The target is a TetR family transcriptional regulator from Methanobacterium.

Target sequence: MDAKDKKNRILDAALKLFNDKGIDNTSTSLISKEAGVATGTLYIYFETKVDLITELGKSIQEESLESFRDLIGSSAGHSSLKKYWLDKVEWGVNNPDKHKFMLQFKSSPYNKNIELKIPDHEEKLTNFIKNGIEAKVLKDLSPKYVSKFFSNHVTFTVEYIIHTNTRERERFFETFYDGIKHE

Starting nanobody, numbered sequentially along the chain: EVQLVESGGGLVQPGGSLRLSCAASGRTSNIYFMGWYRQAPGKGRELVAGIFGPRGIIGYADSVKGRFTISRDNAKNTLYLQMNSLRPEDTAVYYCAFKIKLGDSPVGNYEYYWGQGTLVTVSS

This is the structural model for those sequences.
């Protein structure tokens, strides 16, 4: 078993236990036990618990944001928002453990210490929305408010789909879009 | 501020032994991590052995387990690395590092201190 396998087992164990017990309630010794490694070995890969939390959170957040890369510099409209919304929702539905972890991580102090491959992604999403508002495709609302509404609507929709196992997507998106489109 | 001075490097035959020392001076409270890294020519720096956290949990890279022993003398603020059964692939510059935790933040703020390095050459 090589070094990459041990590191991945530690990250997988951490994801499971952080979801089961909460980030702050999960010790590195419990993670190392779940991963089948000595605690000293865990520390060779992740020098602190914070390093482990941060690397897990960064990795998952970058994975969830991959589809936004194609939208940087463009303008929010029905087609571009629908594509991005669907990509985000399907990712969450197909990765429920990662989605659940990100709810904890994004509200935690640990999220403040990471840098992503797409720097300033919140600002870039806000600018994408602002461009749609300026083009009079979207309502004249705060771009920051619309960005939060988008993100929260995705999160709510993922939770609803996981709970109900519905195959519906289109009508959920249109409900969101009808709320922000220019009349 | 912390200053770290390594010593004990040198040329040794395969199968031989060396003992590295790292003397720490300056502020040494709240040390979270004390450890040894090495950097072989053309390779990245790798963590070889460390003493982690307030409970002092010891960890070793797989490549050195059973051959190297890390230890410390808390009274002298000195970190040691006993290297036995040395192999040519252990040839590297060895660096001592200390990580000091700053403040009480739940996310932890750390300052990293490095020595200048000591060369270990394992050759026939």
């Amino acid at each position: 078993m090589d070094a990459k396998d041990k590191k991945n087992r530690i990250l997988d164990a951490a994801l499971k236990l952080f979801n089961d017990k909460g980030i702050d309630n999960t010790s590195t010794s419990l993670i190392s036990k779940e991963a089948g490694v000595a605690t000293g070995t865990l520390y060779i890969y992740f020098e602190t618990k914070v390093d482990l939390i941060t690397e897990l959170g960064k990795s998952i957040q970058e994975e969830s944001l991959e589809s936004f890369r194609d939208l940087i510099g463009s303008s929010a409209g029905h087609s571009s928002l629908k594509k991005y919304w669907l990509d985000k929702v399907e990712w969450g539905v197909n990765n429920p453990d990662k989605h659940k972890f990100m709810l904890q991580f994004k509200s935690s102090p640990y999220n403040k210490n990471i840098e992503l491959k797409i720097p300033d992604h919140e600002e870039k999403l806000t600018n994408f929305i602002k461009n749609g508002i300026e083009a009079k495709v979207l309502k004249d609302l705060s771009p920051k408010y619309v960005s939060k509404f988008f993100s929260n609507h995705v999160t709510f929709t993922v939770e609803y789909i996981i709970h109900t196992n519905t195959r519906e997507r289109e009508r959920f998106f249109e409900t969101f879009y009808d709320g922000i489109k220019h009349e | 501020e912390v200053q770290l001075v390594e010593s004990g490097g040198g040329l040794v035959q395969p199968g031989g032994s060396l003992r590295l020392s790292c003397a720490a001076s300056g502020r040494t409270s709240n040390i979270y991590f004390m450890g040894w890294y090495r950097q072989a020519p053309g390779k990245g720096r790798e963590l070889v052995a460390g003493i982690f956290g307030p409970r002092g949990i010891i960890g070793y890279a797989d490549s050195v387990k059973g051959r190297f022993t890390i230890s410390r003398d808390n009274a002298k603020n000195t970190l040691y690395l006993q290297m036995n059964s040395l192999r040519p692939e252990d040839t590297a510059v060895y660096y001592c590092a200390f990580k000091i935790k700053l403040g009480d933040s739940p996310v932890g703020n750390y300052e990293y201190y490095w020595g200048q390095g000591t060369l270990v050459t394992v050759s026939s």

All structures and effects described here are computed, and none has been confirmed by experiment.

Round 1 introduces p.Ile100Arg, p.Lys101Pro and p.Tyr112Arg into the binder's CDR3 loop. Ile100 and Lys101 have no steady contact with the target, while Tyr112 hydrogen-bonds to target Glu47. The variant is predicted to keep roughly the affinity of its parent, the starting design, and is set aside. Arg112 forms a salt bridge with Glu47 and the backbone of binder Val107 gains a hydrogen bond to target Asn113, while positions 100 and 101 remain unengaged. These contacts do not explain the lack of gain.

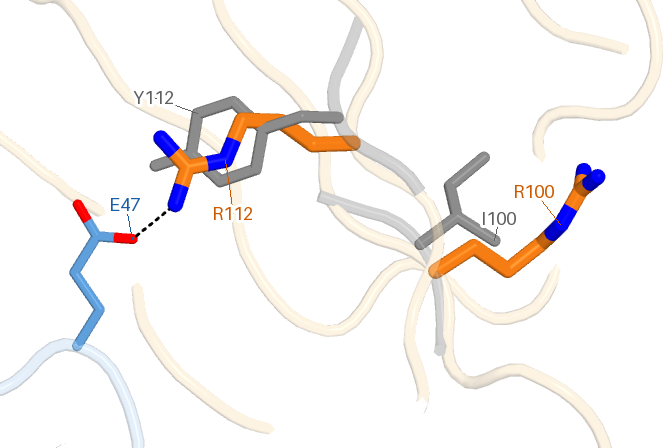
The p.Tyr112Arg and p.Ile100Arg mutations with target Glu47, showing old side chains in gray, new ones in orange and target residues in blue. In every panel, a dashed line is a polar contact in that particular model; the text goes by what most predictions agree on, which may be fewer bonds.

Round 2 pairs p.Tyr32Arg in CDR1 with p.Gly59Trp in CDR2. Tyr32 rests against target Thr48, and Gly59 grazes target Gly40 and Ile44. Carrying both, the binder is severely impaired in predicted binding relative to the parent. No reliable binding arrangement emerges. Tryptophan may be too bulky for a space that held glycine, though the arginine could also be responsible.

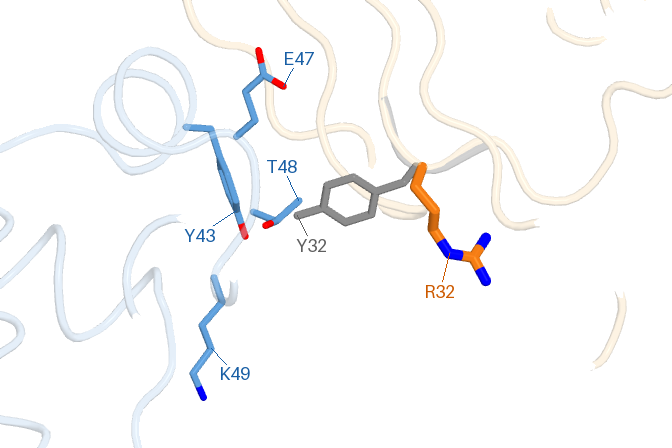
The p.Tyr32Arg site, overlaid on the parent's pose, with target Tyr43, Glu47, Thr48 and Lys49.

Round 3 combines p.Tyr32Ile with two CDR2 mutations, p.Phe52Trp and p.Ile58Ser. Tyr32 meets target Thr48, Phe52 lies against target Tyr43, Ile44 and Glu47, and Ile58 brushes target Gly40. For this binder, the combination greatly hinders predicted binding. The variant cannot be placed on the target with confidence. A larger ring at 52 might crowd its neighbours, but the three effects cannot be separated.

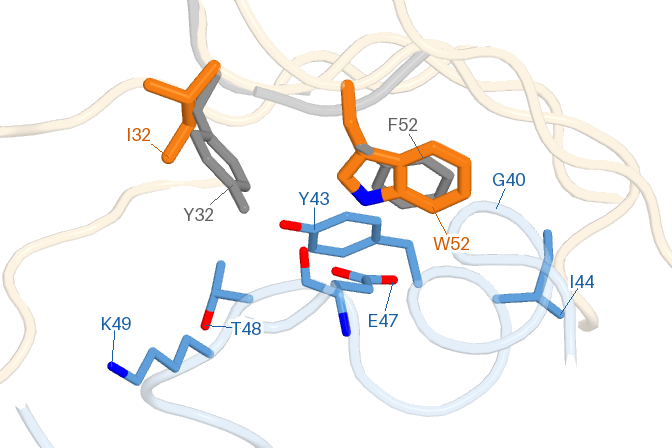
The p.Phe52Trp and p.Tyr32Ile sites, overlaid on the parent's pose, with target Gly40, Tyr43, Ile44, Glu47, Thr48 and Lys49.

Round 4 tries p.Tyr32Ile with p.Phe52Lys, replacing the aromatic rings that touch target Thr48 and the target's Tyr43, Ile44 and Glu47, respectively. We would expect binding to be far weaker than the parent's. The position of the binder is again uncertain. Losing both rings may remove too much packing, and having an acidic target residue nearby is evidently not enough for this lysine variant.

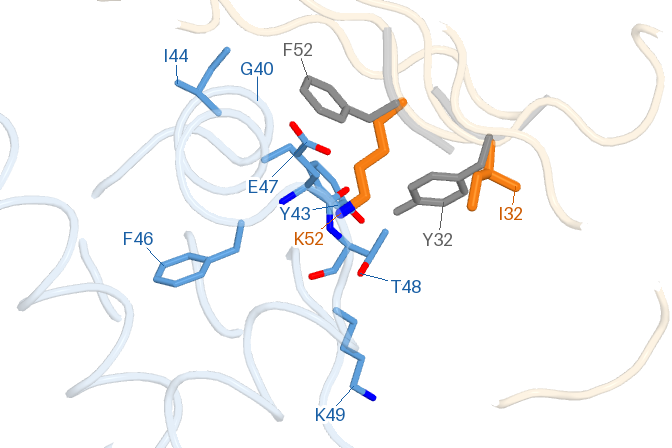
The p.Phe52Lys and p.Tyr32Ile sites, overlaid on the parent's pose, with target residues including Tyr43, Ile44, Glu47 and Thr48.

Round 5 makes one change, p.Phe52Tyr, adding a hydroxyl to the ring that contacts target Tyr43, Ile44 and Glu47. The predicted effect is a much looser hold on the target. No dependable complex results, and here the loss belongs to a single mutation. The site may lack room for a hydroxyl at the ring's tip, or a partner to hydrogen-bond with it.

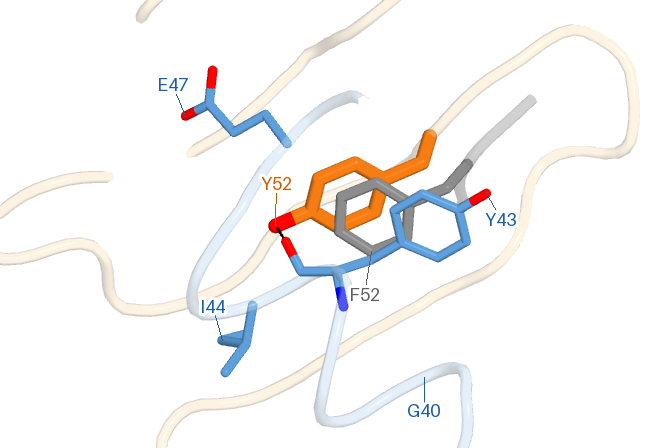
The p.Phe52Tyr site with target Gly40, Tyr43, Ile44 and Glu47.

Round 6 joins p.Ile58Val to p.Gly59Asp. Both original residues lightly touch target Gly40, and Gly59 also skims target Ile44. It would seem that the pair leaves predicted affinity far lower. With no trustworthy model of the complex, the cause is a matter of inference. Trimming isoleucine to valine is conservative, so suspicion falls on aspartate, which adds bulk and charge close to a target helix.

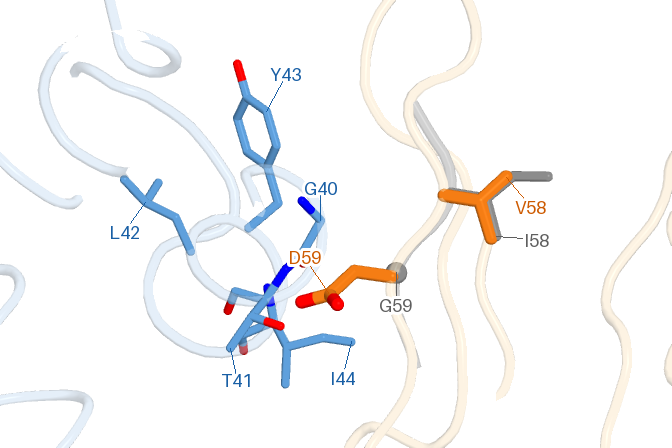
The p.Gly59Asp and p.Ile58Val sites, overlaid on the parent's pose, with target Gly40, Thr41, Leu42, Tyr43 and Ile44.

Round 7 applies p.Tyr112Lys to the starting design, at the CDR3 residue that hydrogen-bonds to target Glu47. The variant is predicted to gain affinity and becomes the new parent. Lys112 makes a salt bridge with Glu47, plausibly adding charge attraction to what was a neutral interaction. Arginine made the same bridge in round 1 without a gain, so either lysine fits better or the accompanying mutations masked a benefit.

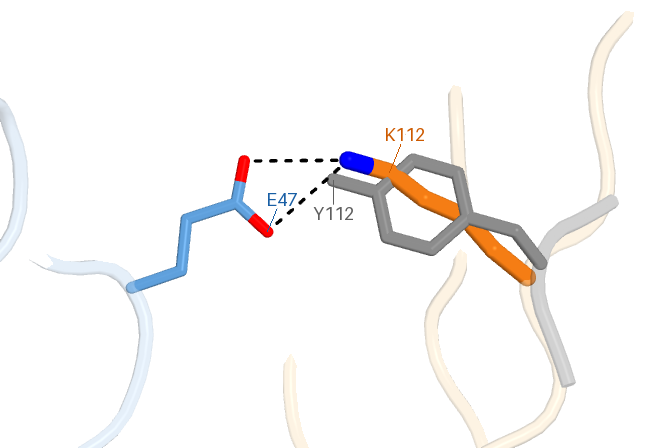
The p.Tyr112Lys site with target Glu47.

Round 8 alters CDR2 with p.Phe52Arg, p.Ile58Ala and p.Gly59Ala. Phe52 sits on target Tyr43, Ile44 and Glu47, while the other two only graze the helix around target Gly40. With these mutations, the binder is greatly impaired in modelled binding compared with the parent. It finds no convincing placement. Both positively charged replacements at 52 and all three replacements of Gly59 have now fared badly, though always alongside other mutations.

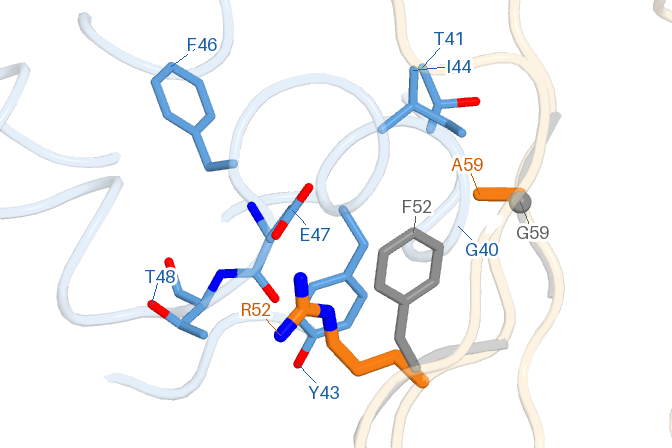
The p.Phe52Arg and p.Gly59Ala sites, overlaid on the parent's pose, with target residues including Gly40, Tyr43, Ile44 and Glu47.

Round 9 brings together p.Tyr32His and p.Phe52Glu. In the current parent, Tyr32 has no steady target contact, and Phe52 still meets target Tyr43, Ile44 and Glu47. The pair helps predicted binding, and both mutations are carried forward. His32 lightly touches target Glu47 and Thr48, and Glu52 keeps only the contact with Tyr43. Elsewhere in the binder, Phe33 gains packing against Tyr43, Arg55 hydrogen-bonds to it, and Tyr110 reaches target Val50. A small resettling of the interface may explain the gain, which cannot be assigned to either mutation. An aromatic ring at 52 is therefore not indispensable.

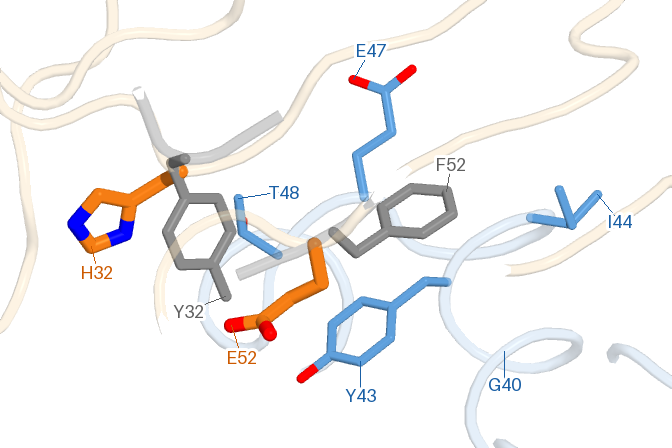
The p.Phe52Glu and p.Tyr32His sites with target Gly40, Tyr43, Ile44, Glu47 and Thr48.

Round 10 places p.Pro106Glu and p.Tyr110Asn in CDR3. Pro106 brushes the target's Val50 and Tyr110, while the binder's own Tyr110 lies against target Thr48 and Val50. For this variant, we would expect weaker binding than the parent's. Glu106 makes no steady contact, and Asn110 only skims Thr48. The smaller amide probably cannot cover the surface that the ring did, and losing proline may also loosen the loop.

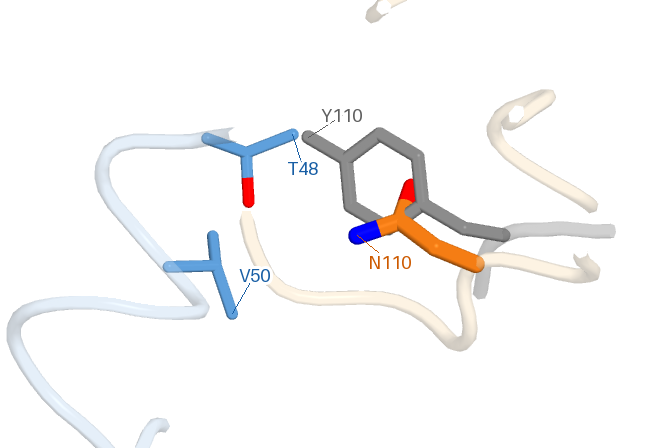
The p.Tyr110Asn site with target Thr48 and Val50.

Round 11 combines p.Phe33Leu in CDR1, the reversion p.Glu52Phe, and p.Val107Pro in CDR3. Phe33 contacts target Tyr43 and Glu47, Glu52 contacts Tyr43, and Val107 rests on target Pro109 and Tyr110. The predicted effect is a tighter hold, and this variant becomes the parent. Leu33 keeps only Glu47, while Phe52 and Pro107 keep their predecessors' partners. Binder His32 gains a hydrogen bond to the backbone of Glu47, and binder Leu47 packs against that same glutamate. The binder's Arg55 loses its bond to Tyr43, and its Tyr110 leaves Val50. A closer fit around Glu47 or a stiffer CDR3 could account for the gain, but no mutation is isolated.

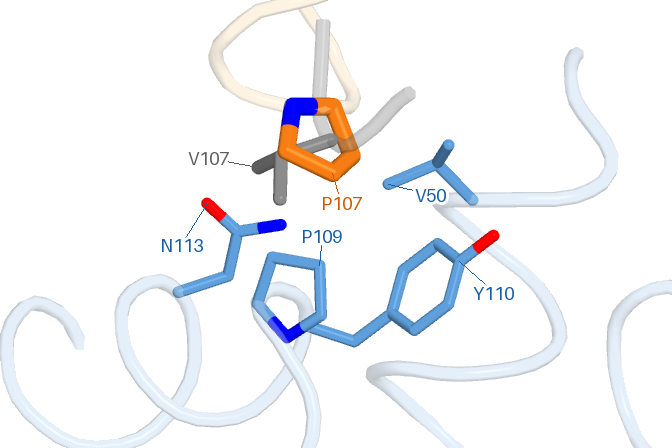
The p.Val107Pro site with target Val50, Pro109, Tyr110 and Asn113.

Round 12 tests p.Pro107Tyr with p.Tyr110Ser. Pro107 sits on target Pro109 and Tyr110, and binder Tyr110 on target Thr48. Together they appear to leave predicted affinity lower than the parent's. Tyr107 retains only Pro109, Ser110 has no steady partner, and binder His32 loses its hydrogen bond to the target backbone. New packing of binder Phe52 on target Ile44, and of binder Lys99 on Thr48, apparently fails to make up for these losses.

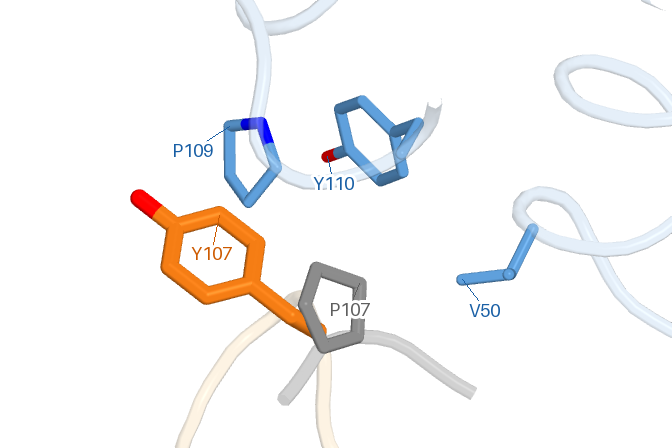
The p.Pro107Tyr site with target Val50, Pro109 and Tyr110.

Round 13 introduces p.Leu33Tyr and p.Phe52Leu, where Leu33 touches target Glu47 and Phe52 touches target Tyr43. The variant is predicted to lose much of the parent's affinity. Its placement on the target is unresolved. Since phenylalanine was accepted at 33, the tyrosine's hydroxyl may be at fault, or leucine may have the wrong shape for position 52.

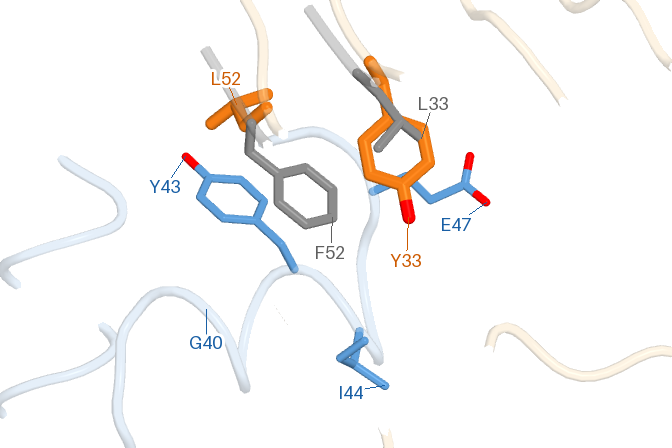
The p.Phe52Leu and p.Leu33Tyr sites with target Gly40, Tyr43, Ile44 and Glu47.

Round 14 makes p.Tyr110Val alone, replacing the binder ring that rests on target Thr48. Carrying it, the binder is greatly impaired in predicted binding relative to the parent. Val110 makes no steady target contact. Together with the asparagine and serine variants, this suggests that the position needs the reach and breadth of a large side chain, which a small one cannot supply even when hydrophobic.

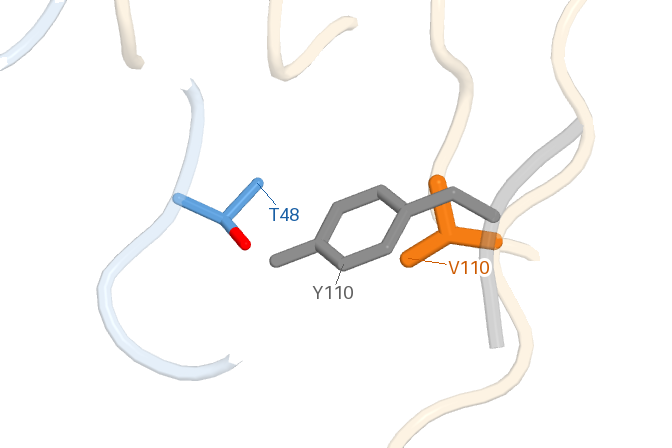
The p.Tyr110Val site with target Thr48.

Round 15 makes p.Ile58Val alone, at a residue that just brushes target Gly40. For this binder, the mutation is predicted to be about neutral, and the parent is retained. Val58 keeps the same faint contact, so the missing carbon seems to matter little. This points toward p.Gly59Asp as the cause of the loss in round 6, although the parent was different then.

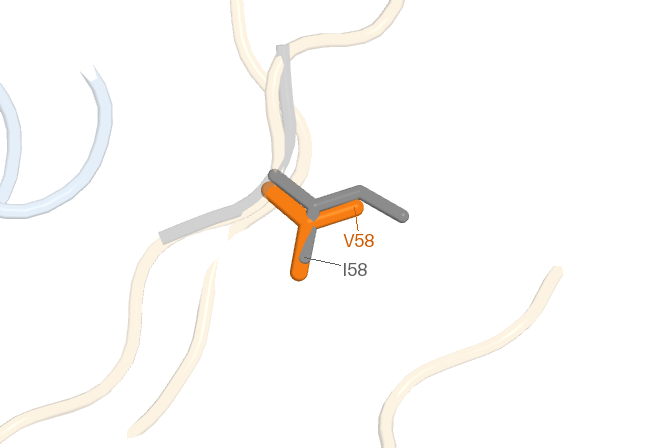
The p.Ile58Val site, with no target residue close enough to be drawn.

The best design overall comes from round 11 and carries p.Tyr32His, p.Phe33Leu, p.Val107Pro and p.Tyr112Lys. It is predicted to bind far better than the starting nanobody, with moderate confidence in the modelled interface.

Its sequence is: EVQLVESGGGLVQPGGSLRLSCAASGRTSNIHLMGWYRQAPGKGRELVAGIFGPRGIIGYADSVKGRFTISRDNAKNTLYLQMNSLRPEDTAVYYCAFKIKLGDSPPGNYEKYWGQGTLVTVSS

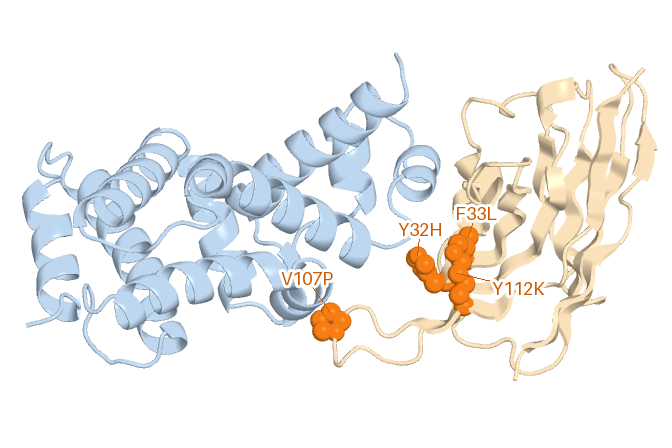
The whole final complex, with the target in pale blue, the binder in pale orange and side chains that differ from the start as orange spheres.

The predictions favor a binder that surrounds the target's loop residue Glu47. Binder Lys99 and Lys112 supply positive charge, with Lys99 also bridging to target Asp51. Binder Tyr37 and His32 offer hydrogen bonds, the latter to the backbone, and binder Leu33 and Leu47 provide packing. On the neighbouring target helix, Thr39, Tyr43 and Ile44 are covered by the binder's hydrophobic Leu47, Phe52 and Ile57. Target Thr48 is best met by a large ring at binder position 110, and target Pro109 and Tyr110 by a compact proline or valine at 107. Binder Asp62 pairs with target Lys6 and binder Lys65 hydrogen-bonds to target Thr41, though neither was varied.

The clearest things to avoid are tyrosine at binder position 52 and a small side chain at 110. Only phenylalanine and glutamate appear at 52 in favored designs, and Gly59 is safest left alone, although the evidence for that comes from combined mutations.